# Redesigning a nanobody against a Dethiosulfovibrio phosphoesterase

The target was a calcineurin-like phosphoesterase domain-containing protein from Dethiosulfovibrio.

Target sequence, possibly a single domain: MKRWLAGACRLLGTVYVPEEVMDRPGEFLLHISDTPSSLFSDLRRIISKIRPAWVVHTGDLVDQIKLEVYPARIECYRNKLRILSKILDGAVARGDFQAMICMGNHDDLYSVKEMFPHCHIAEGTGFFSASGWNFVVSHYSWRIPDLPDMVGLCGHDLSYPSGEIRCFNGIEDIHLFSLKTGGVYRIPYPGYIDDQRQLKRRIGL

Starting nanobody, numbered sequentially: QVQLVETGGGLVQPGGSLRLSCTASGFTFSNNFMTWYRQAPGKQRELVAVINLKSPFSNYTDSVRGRFTISRDNTKNMVYLQMNSLKPEDTAVYYCNVSFTDSWGQGTQVTVSS

The predicted pose of the binder on its target:
């Protein structure tokens, strides 16, 4: 990966997609988490360049709204959620990829079920297989059990599950898991991500 | 609507065995991973075992690995947990589940006591 290009993209507020992962359709599972709506255009662009077989969003779909703290913002949440639905659920409906959505602390279950009818939705801990790999997913790292023959995906905060399970945390980076090799490429979020997540001193808000 | 009915619990001495059963309805059973969880008094519900759509993939938490066996019968929409070499720390209410719902059955009580 060209590290200086990734650094420049972060400073310019965009996402750098390494050349070595482009034009390999169907090879990758894309893992993302705790997404502010400002990231949605980058997500659309990453999907178009990578053409993944799976997209996994590990929760807090419109993270800047902080719906658990501000429930009155439900209509603003829903307006932004419709944009994300067109990106993810629309693509699943067209057959472009499969998708799994974990419920986060800032998500509304009714809205998610309404707007993502073609996606898999995990209200707690989700389990699925993709190309012979077995995944266990949750918004919360402490809900990822120590199952060493599985791959864990989580978000919410910087914590990891205890034990030996191979787990990736989507709040740190966007991950591309190769369904061919089991290798992972990390794509840094833009430099604005902490401000847009309204990063508080507290982990997981 | 998802319905999950657990049976087979009971009182057993340490070292004993029990076989739990779960009847599932309201979803396409054969297309989903199935799980067993347990909840001891005053503790959070914890995963015990998971099984893929069809054998042979199954996995277990360390505390039960080698002692418990999860299995399924897709023709009967049933999932099972064979529990051997039971210990007092296995005392809990046991639940089966499927990941796309937060609906739980009543569970089945397992008590391991001399």
């Amino acid at each position: 990966m060209k590290r200086w290009l990734a650094g420049a993209c972060r400073l310019l507020g965009t996402v750098y997609v390494p050349e070595e992962v482009m034009d390999r359709p169907g090879e990758f599972l894309l893992h993302i988490s705790d997404t502010p709506s400002s990231l949605f255009s980058d997500l659309r662009r990453i999907i178009s360049k990578i053409r993944p077989a799976w997209v996994v969003h590990t929760g807090d779909l419109v993270d800047q709204i902080k719906l658990e703290v501000y429930p009155a913002r439900i209509e603003c949440y829903r307006n932004k959620l419709r944009i994300l639905s067109k990106i993810l659920d629309g693509a699943v409906a067209r057959g472009d990829f499969q998708a799994m959505i974990c419920m986060g602390n800032h998500d509304d279950l009714y809205s998610v079920k309404e707007m993502f009818p073609h996606c898999h939705i995990a209200e707690g801990t989700g389990f699925f297989s993709a190309s012979g790999w077995n995944f266990v997913v949750s918004h919360y790292s402490w809900r990822i059990p120590d199952l060493p023959d599985m791959v864990g995906l989580c978000g919410h905060d910087l914590s990891y599950p205890s034990g030996e399970i191979r787990c990736f945390n989507g709040i740190e980076d966007i991950h591309l898991f190769s369904l061919k090799t089991g290798g992972v490429y990390r794509i840094p979020y833009p430099g604005y991500i902490d401000d847009q997540r309204q990063l508080k001193r507290r982990i997981g808000l | 609507q998802v319905q999950l009915v657990e049976t087979g619990g009971g009182l057993v001495q340490p070292g004993g065995s029990l076989r739990l059963s779960c009847t599932a309805s309201g979803f396409t059973f054969s297309n989903n991973f199935m799980t067993w969880y347990r909840q001891a008094p005053g503790k959070q519900r914890e995963l015990v075992a998971v099984i893929n759509l069809k054998s042979p993939f199954s996995n277990y938490t360390d505390s039960v690995r080698g002692r418990f066996t999860i299995s399924r019968d897709n023709t009967k929409n049933m999932v099972y947990l064979q529990m051997n070499s039971l210990k007092p720390e296995d005392t809990a209410v046991y639940y089966c589940n499927v990941s796309f719902t937060d609906s739980w059955g009543q569970g089945t009580q397992v008590t391991v006591s001399s």

All structures and binding effects here were computed, and none were measured.

## T28L/F100D

The first design changed binder Thr28 in CDR1, which had no lasting contact with the target, and Phe100 in CDR3, which grazed target Ile121 and Glu123. It scored above the start and became the running best.

Leu28 and Asp100 made the same minimal contact as their predecessors, while binder Phe33 gained target Asn134. Replacing an underused aromatic ring with a polar group may have helped, but the contacts offered little explanation.

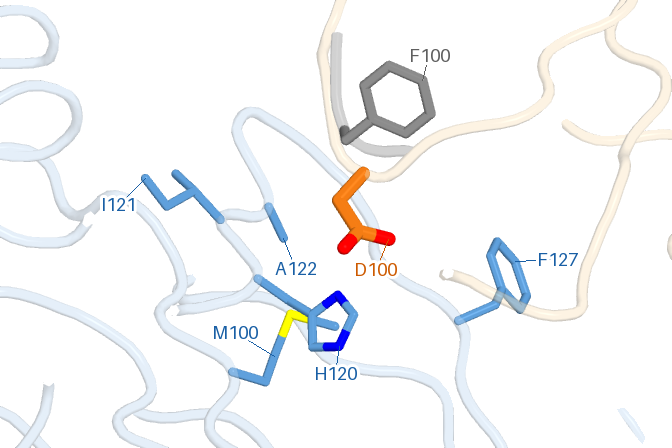
F100D beside target His120, Ile121 and Ala122, with the old side chain in gray, the new one in orange and target residues in blue. Throughout, dashed lines are the polar contacts of just the one model drawn; the text follows the consensus of the predictions, so the two can differ.

## N52W/F57I

In CDR2, binder Asn52 lightly touched target Ser129 and Asn134, and Phe57 rested against target Asn134 and Met150. Predicted affinity decreased sharply with the two substitutions.

The model could not place this nanobody reliably. Tryptophan may have crowded a polar spot, or isoleucine may have poorly replaced a flat ring.

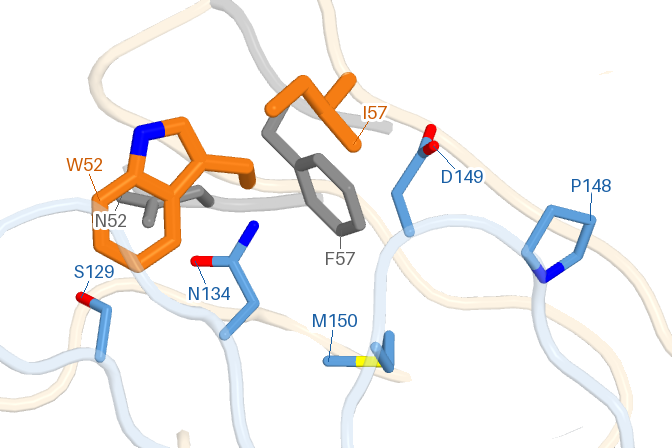
N52W and F57I near target Ser129, Asn134 and Met150.

## N31S/F57Y

Binder Asn31 in CDR1, which brushed target His120 and Phe127, became serine, while Phe57, against target Asn134 and Met150, acquired a hydroxyl. The design scored below the running best.

Ser31 brushed only Phe127. Tyr57 kept the ring's contacts, and both it and binder Asn59 formed hydrogen bonds to target Asp149. The decrease was hard to explain from these contacts, though new hydrogen bonds must always repay the cost of displacing water.

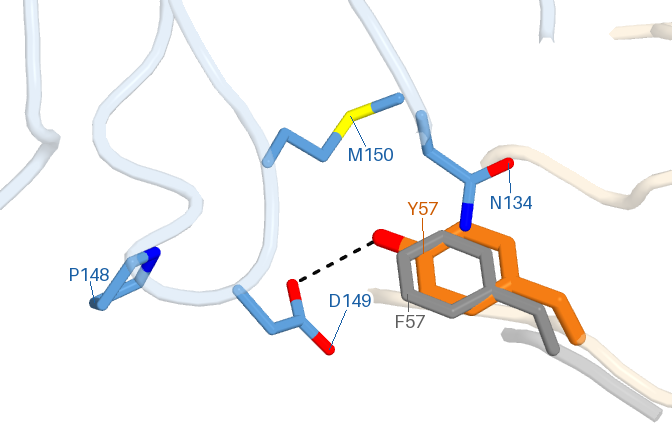
F57Y with target Asn134, Asp149 and Met150.

## F57L/D100G

Leucine replaced binder Phe57 at target Asn134 and Met150, and glycine replaced Asp100, which skimmed target Ile121 and Glu123. The result scored far below the running best.

Gly100 formed a backbone hydrogen bond with Ile121, but Leu57 no longer reached Met150, and binder Leu47 lost target Leu147. Reduced hydrophobic coverage was a plausible cause.

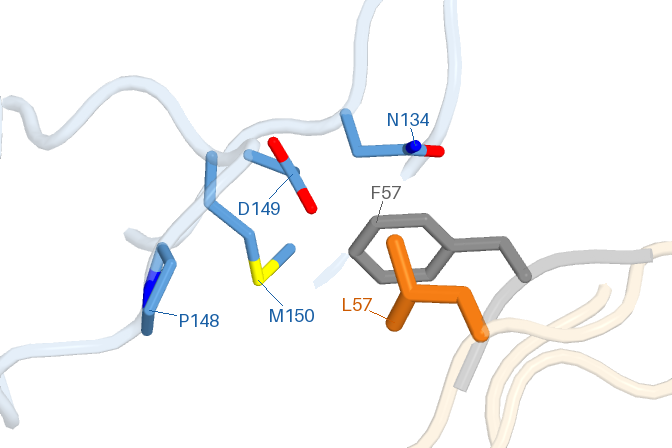
F57L near target Asn134 and Met150.

## F57S/T101H

This design changed binder Phe57, the partner of target Asn134 and Met150, along with Thr101 in CDR3, which just reached target Glu123. There was a large decrease in predicted affinity.

Ser57 kept only a faint touch on Asn134, and His101 found no stable partner. A small polar side chain probably left bare the surface that the ring had covered.

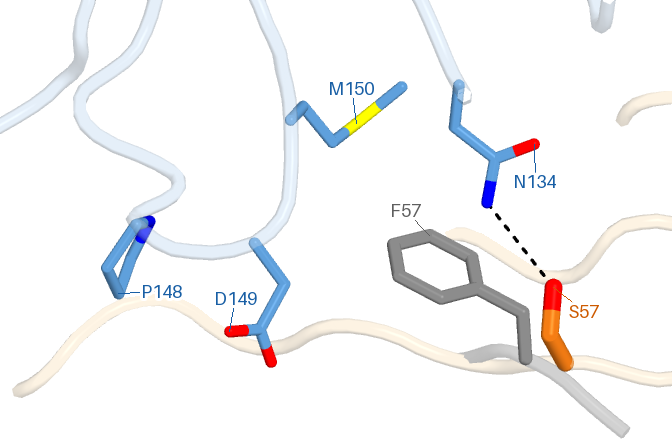
F57S near target Asn134 and Met150.

## F33I/F57L

Two binder rings became aliphatic side chains: Phe33 in CDR1, which lay across target Phe127, Phe128, Ser129 and Asn134, and Phe57, against Asn134 and Met150. The pair scored well below the running best.

No dependable binding pose emerged. The shorter, branched replacements may have been unable to span this surface.

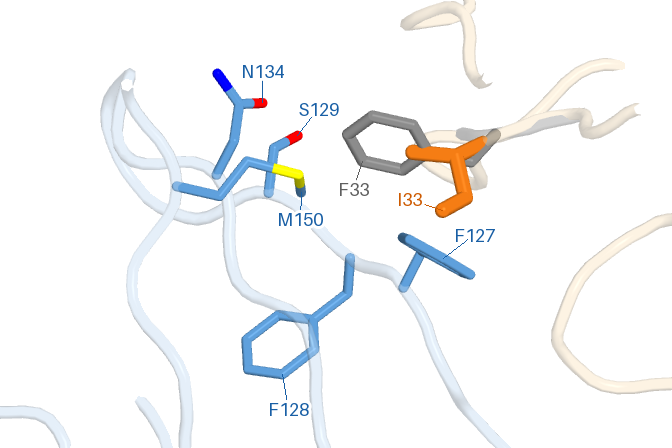
F33I laid onto the earlier design's pose, by target Phe127, Phe128 and Ser129.

## T35W/F57Y

Binder Thr35 in CDR1 sat against target Phe127 and became tryptophan, while Phe57, at target Asn134 and Met150, became tyrosine. Predicted affinity decreased steeply.

The complex could not be modelled with confidence. Tyr57 had allowed a pose before, so suspicion fell on the bulky Trp35 colliding with Phe127.

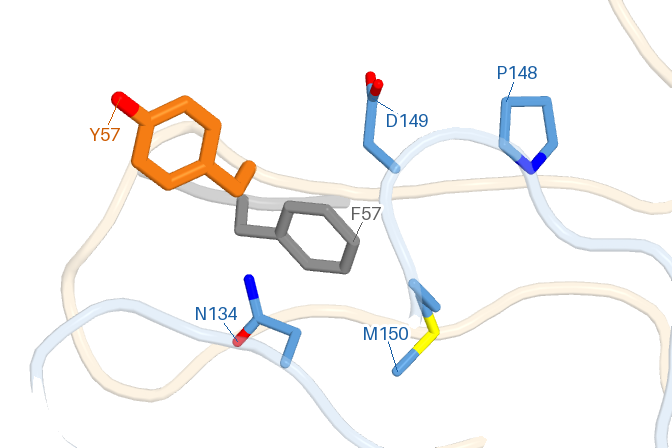
F57Y laid onto the earlier design's pose, near target Asn134 and Met150.

## T35F/N52P/F57A

These substitutions affected binder Thr35 at target Phe127, Asn52 at the edge of target Ser129 and Asn134, and Phe57 at Asn134 and Met150. Together they scored far below the running best.

Again the pose was uncertain. Added bulk at 35, a proline constraining CDR2 and the missing ring at 57 could each have been responsible.

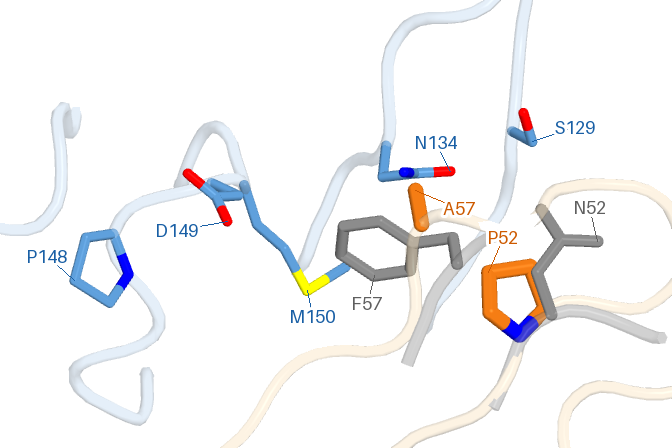
N52P and F57A near target Ser129, Asn134 and Met150.

## F33M/T35G/K54R

Binder Phe33 covered target Phe127 through Ser129 and Asn134, Thr35 leaned on Phe127, and Lys54 in CDR2 had no regular partner. With all three replaced, predicted affinity increased, making this the running best.

Met33 retained the ring's contacts, Gly35 hardly met Phe127, and Arg54 stayed free. In the binder's framework, Tyr37 now pressed against Phe127 and hydrogen-bonded to the backbone of target Thr125, while Gln44 reached target Arg143. Some contact with target Leu147 and Glu123 was lost. Flexible methionine and tiny glycine may have let Phe127 settle closer to the framework, though neither was tested alone.

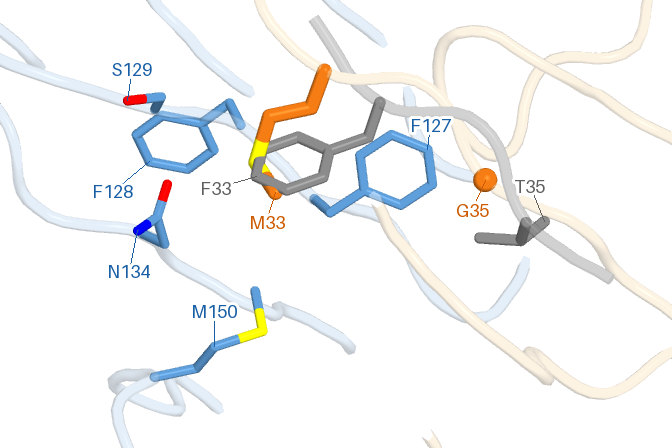
F33M and T35G around target Phe127, Phe128 and Ser129.

## F57Y/T101V/D102E

Binder Phe57 contacted target Asn134 and Met150, and Thr101 grazed target Ile121 and Glu123. Asp102 in CDR3 formed a salt bridge with target Lys113 and a backbone hydrogen bond to the like-charged Glu123. Substituting all three decreased predicted affinity greatly.

Tyr57 kept its partners and added a hydrogen bond to the backbone of target Pro148. However, Val101 lost contact, Glu102 touched Lys113 without the salt bridge, and binder Asp100 slipped off target Ala122 through Gly124. A displaced CDR3 seemed the likeliest cause.

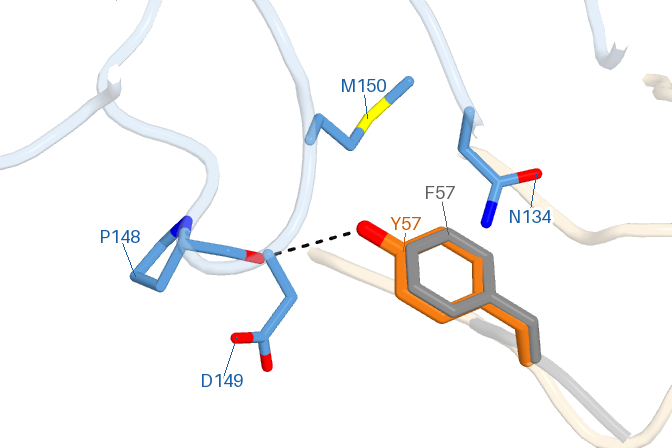
F57Y with target Asn134, Pro148 and Met150.

## S30T/F57I/D100N

Binder Ser30 in CDR1 skimmed target Gln98 and His120, and Phe57 met target Asn134 and Met150. Asp100 now lay along target Ala122 through Thr125, hydrogen-bonding to that stretch's backbone. The substituted design scored far below the running best.

Thr30 lost contact, Ile57 scarcely reached Asn134, and Asn100 only brushed target Ile121. Asparagine resembles aspartate in shape but accepts backbone hydrogen bonds less strongly, so both CDR2 and CDR3 may have loosened.

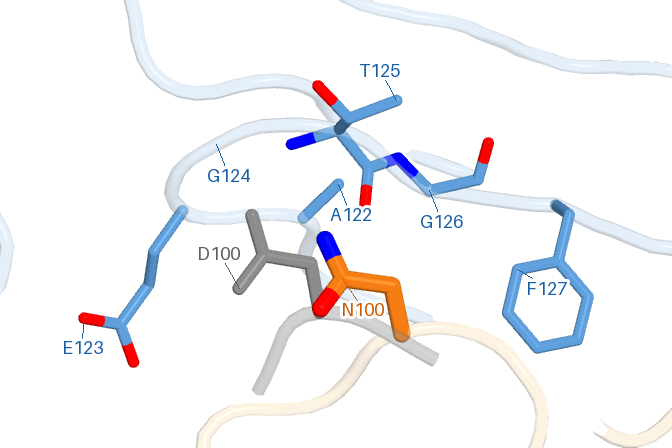
D100N beside target Ala122, Glu123, Gly124 and Thr125.

## M33F/S99R/D102S

Binder Met33, on target Phe127 through Ser129 and Asn134, reverted to phenylalanine. Also changed were Ser99 in CDR3, lightly touching target Met100, Gly126 and Phe127, and Asp102, paired with target Lys113. Predicted affinity decreased substantially.

Phe33 traded Ser129 for target Met150, and neither Arg99 nor Ser102 held a contact. Binder Tyr37 and Gln44 also came away from their partners, suggesting that extra bulk near Phe127 pushed the framework back.

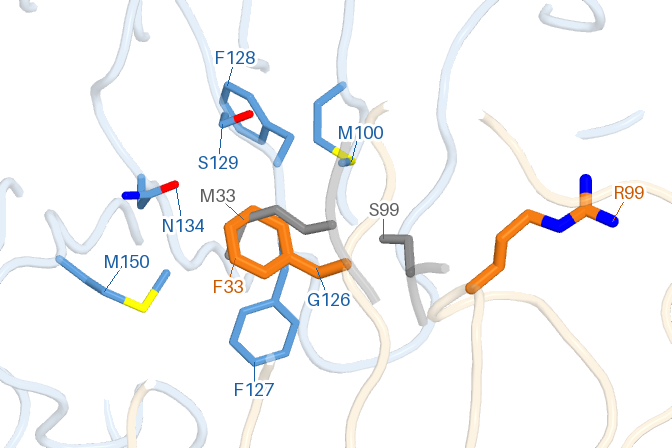
M33F and S99R near target Gly126, Phe127 and Phe128.

## S30G/D102S

Binder Ser30 grazed target Gln98 and His120, while Asp102 bridged to target Lys113 but sat close to the negative Glu123. This design scored above the running best and took its place.

Gly30 kept the same light contacts. Ser102 lay against Lys113 and formed a backbone hydrogen bond with target Ile121, while binder Ser99 and Asp100 settled on His120, the latter leaving target Ala122 through Gly124. Relief of charge repulsion may have let CDR3 realign along this strand. Ser102 had made no contact alongside Phe33 and Arg99, so any benefit apparently depended on context.

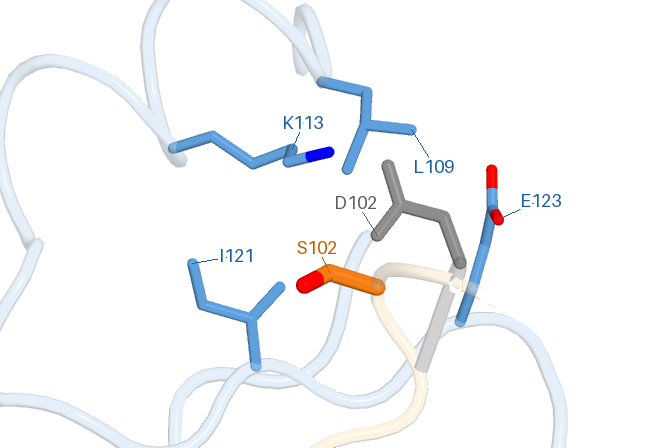
D102S among target Lys113, Ile121 and Glu123.

## G30D/D100I/S102T

Binder Gly30 faintly touched target Gln98 and His120. Asp100 rested on His120 and Ile121, Ser102 rested on target Lys113 and Ile121, and both hydrogen-bonded to the Ile121 backbone. Replacing them decreased predicted affinity.

Asp30 found no partner, Ile100 made only glancing contact, and Thr102 stayed in place without its hydrogen bond. Binder Ser99 also lost its hold. The branched side chains probably disturbed CDR3's fit along the strand.

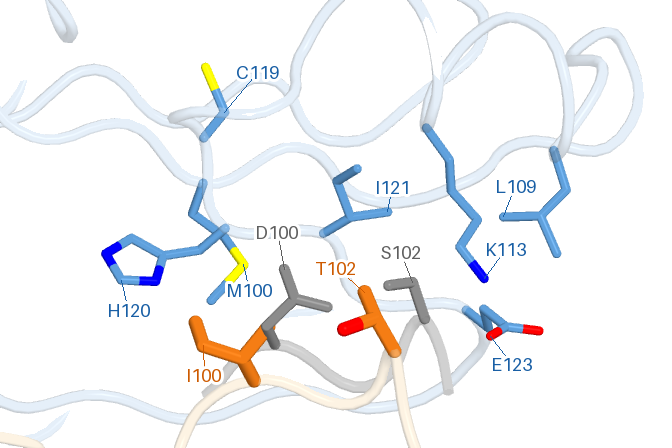
D100I and S102T near target Lys113, His120 and Ile121.

## G30F/N59A/D100P

Alongside binder Gly30, near target Gln98 and His120, and Asp100, on His120 and Ile121, this design changed Asn59 in CDR2. That residue touched target Leu147 and hydrogen-bonded to the Pro148 backbone. The combination scored below the running best.

Phe30 made no lasting contact, Ala59 kept only Leu147, and Pro100 kept only His120. Binder Thr101 lost its hydrogen bonds to target Ile121 and Glu123. Lost polar contacts likely outweighed some new packing elsewhere.

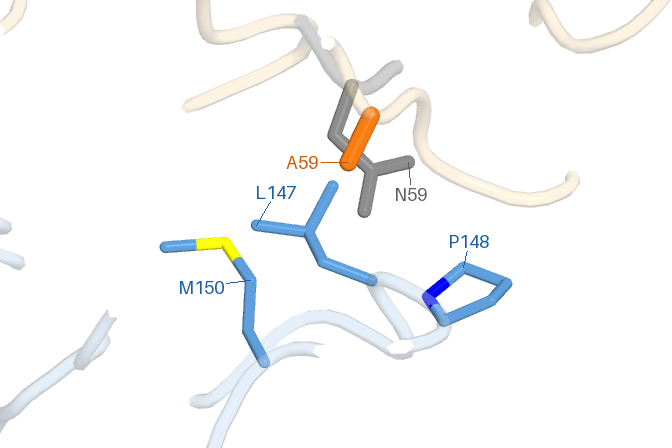
N59A with target Leu147, Pro148 and Met150.

## M33F/S99Q

Binder Met33 spanned target Phe127 through Ser129 and Asn134, while Ser99 touched target His120 and hydrogen-bonded to the Phe127 backbone. Enlarging both brought a large decrease in predicted affinity.

Phe33 added target Met150, and Gln99 kept the hydrogen bond while moving onto target Gly126 and Phe127. Yet binder Tyr37 again lost its contacts, and Asn32 lost its hydrogen bond to Ser129. Crowding around Phe127 seemed likely, though either substitution could have caused it.

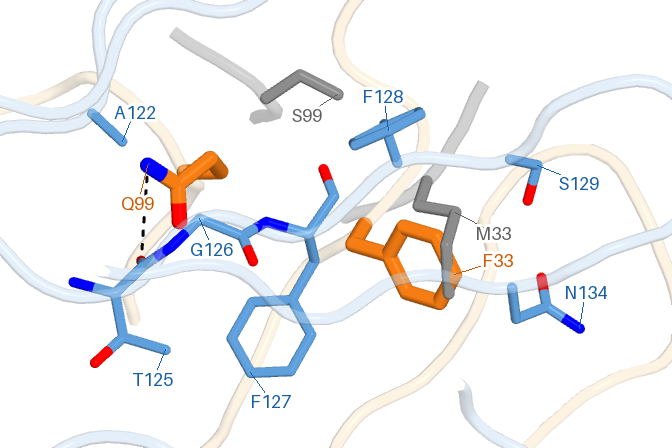
M33F and S99Q around target Gly126, Phe127 and Ser129.

## N32Y/G35F

Aromatic rings replaced binder Asn32 in CDR1, which hydrogen-bonded to the backbone of target Ser129, and Gly35, which just touched target Phe127. The design scored far below the running best.

The model found no convincing pose, as with every aromatic tried at 35. That suggested too little room there, although Tyr32 may also have contributed.

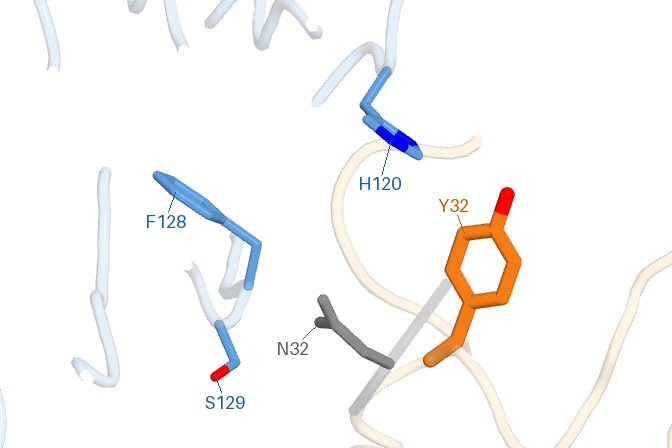
N32Y laid onto the earlier design's pose, near target His120, Phe128 and Ser129.

## N52Y/S103N

Binder Asn52 hydrogen-bonded to target Ser129 and Asn134, whereas Ser103 in CDR3 had no consistent partner. Predicted affinity decreased sharply when both were substituted.

Asn103 gained a hydrogen bond to target Lys113, and Tyr52 kept the one to Asn134. But Tyr52 and binder Asn32 both lost Ser129, and Met33 lost Asn134. The larger ring probably pried this polar cluster apart.

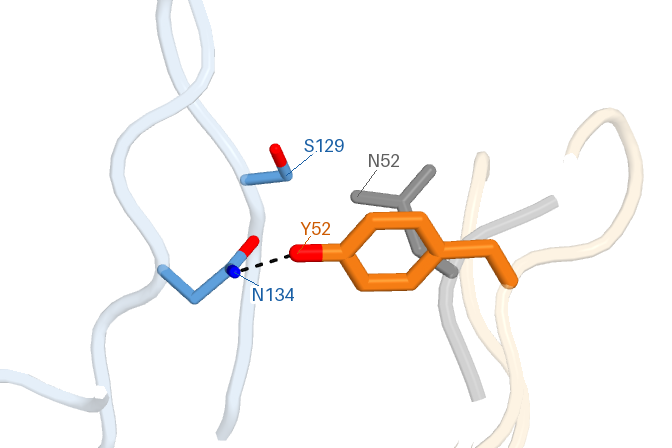
N52Y with target Ser129 and Asn134.

## What this target wants from a binder

The best design carried T28L/S30G/F33M/T35G/K54R/F100D/D102S and scored far above the start, with a confidently predicted interface.

Final nanobody: QVQLVETGGGLVQPGGSLRLSCTASGFLFGNNMMGWYRQAPGKQRELVAVINLRSPFSNYTDSVRGRFTISRDNTKNMVYLQMNSLKPEDTAVYYCNVSDTSSWGQGTQVTVSS

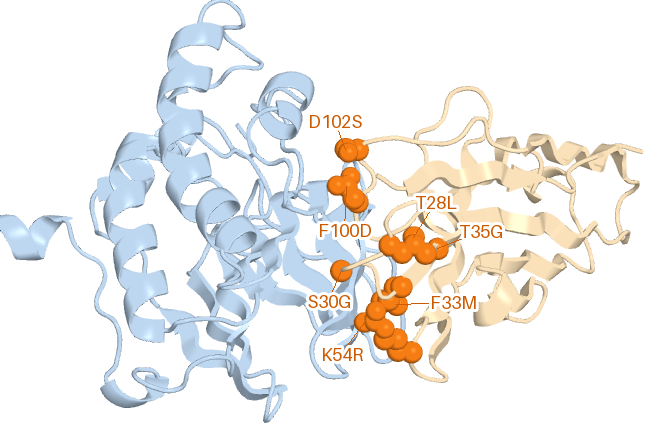
The final complex, with the target in pale blue, the binder in pale orange and the changed side chains as orange spheres.

Because substitutions came in groups, individual preferences remained inferences. The predictions favored room for target Phe127, with flexible methionine at binder position 33, glycine at 35, and Tyr37, Leu47 and Val50 supplying hydrophobic contact. Nearby, compact asparagines at binder 32 and 52 hydrogen-bonded to target Ser129, with Asn52 also reaching Asn134.

They also favored phenylalanine at binder 57, against target Asn134 and Met150: every design that replaced it scored below the running best, even with tyrosine. Binder Asn59 held target Leu147 and Pro148, and Gln44 and Arg45 engaged target Arg143. In CDR3, the short polar run of Ser99, Asp100, Thr101 and Ser102 made hydrogen bonds to the target's backbone, chiefly around Ile121.

The predictions argued against aromatics at binder 35 or 52, long side chains at 99, and hydrophobic residues at 100. A new hydrogen bond did not rescue designs that disturbed the existing fit.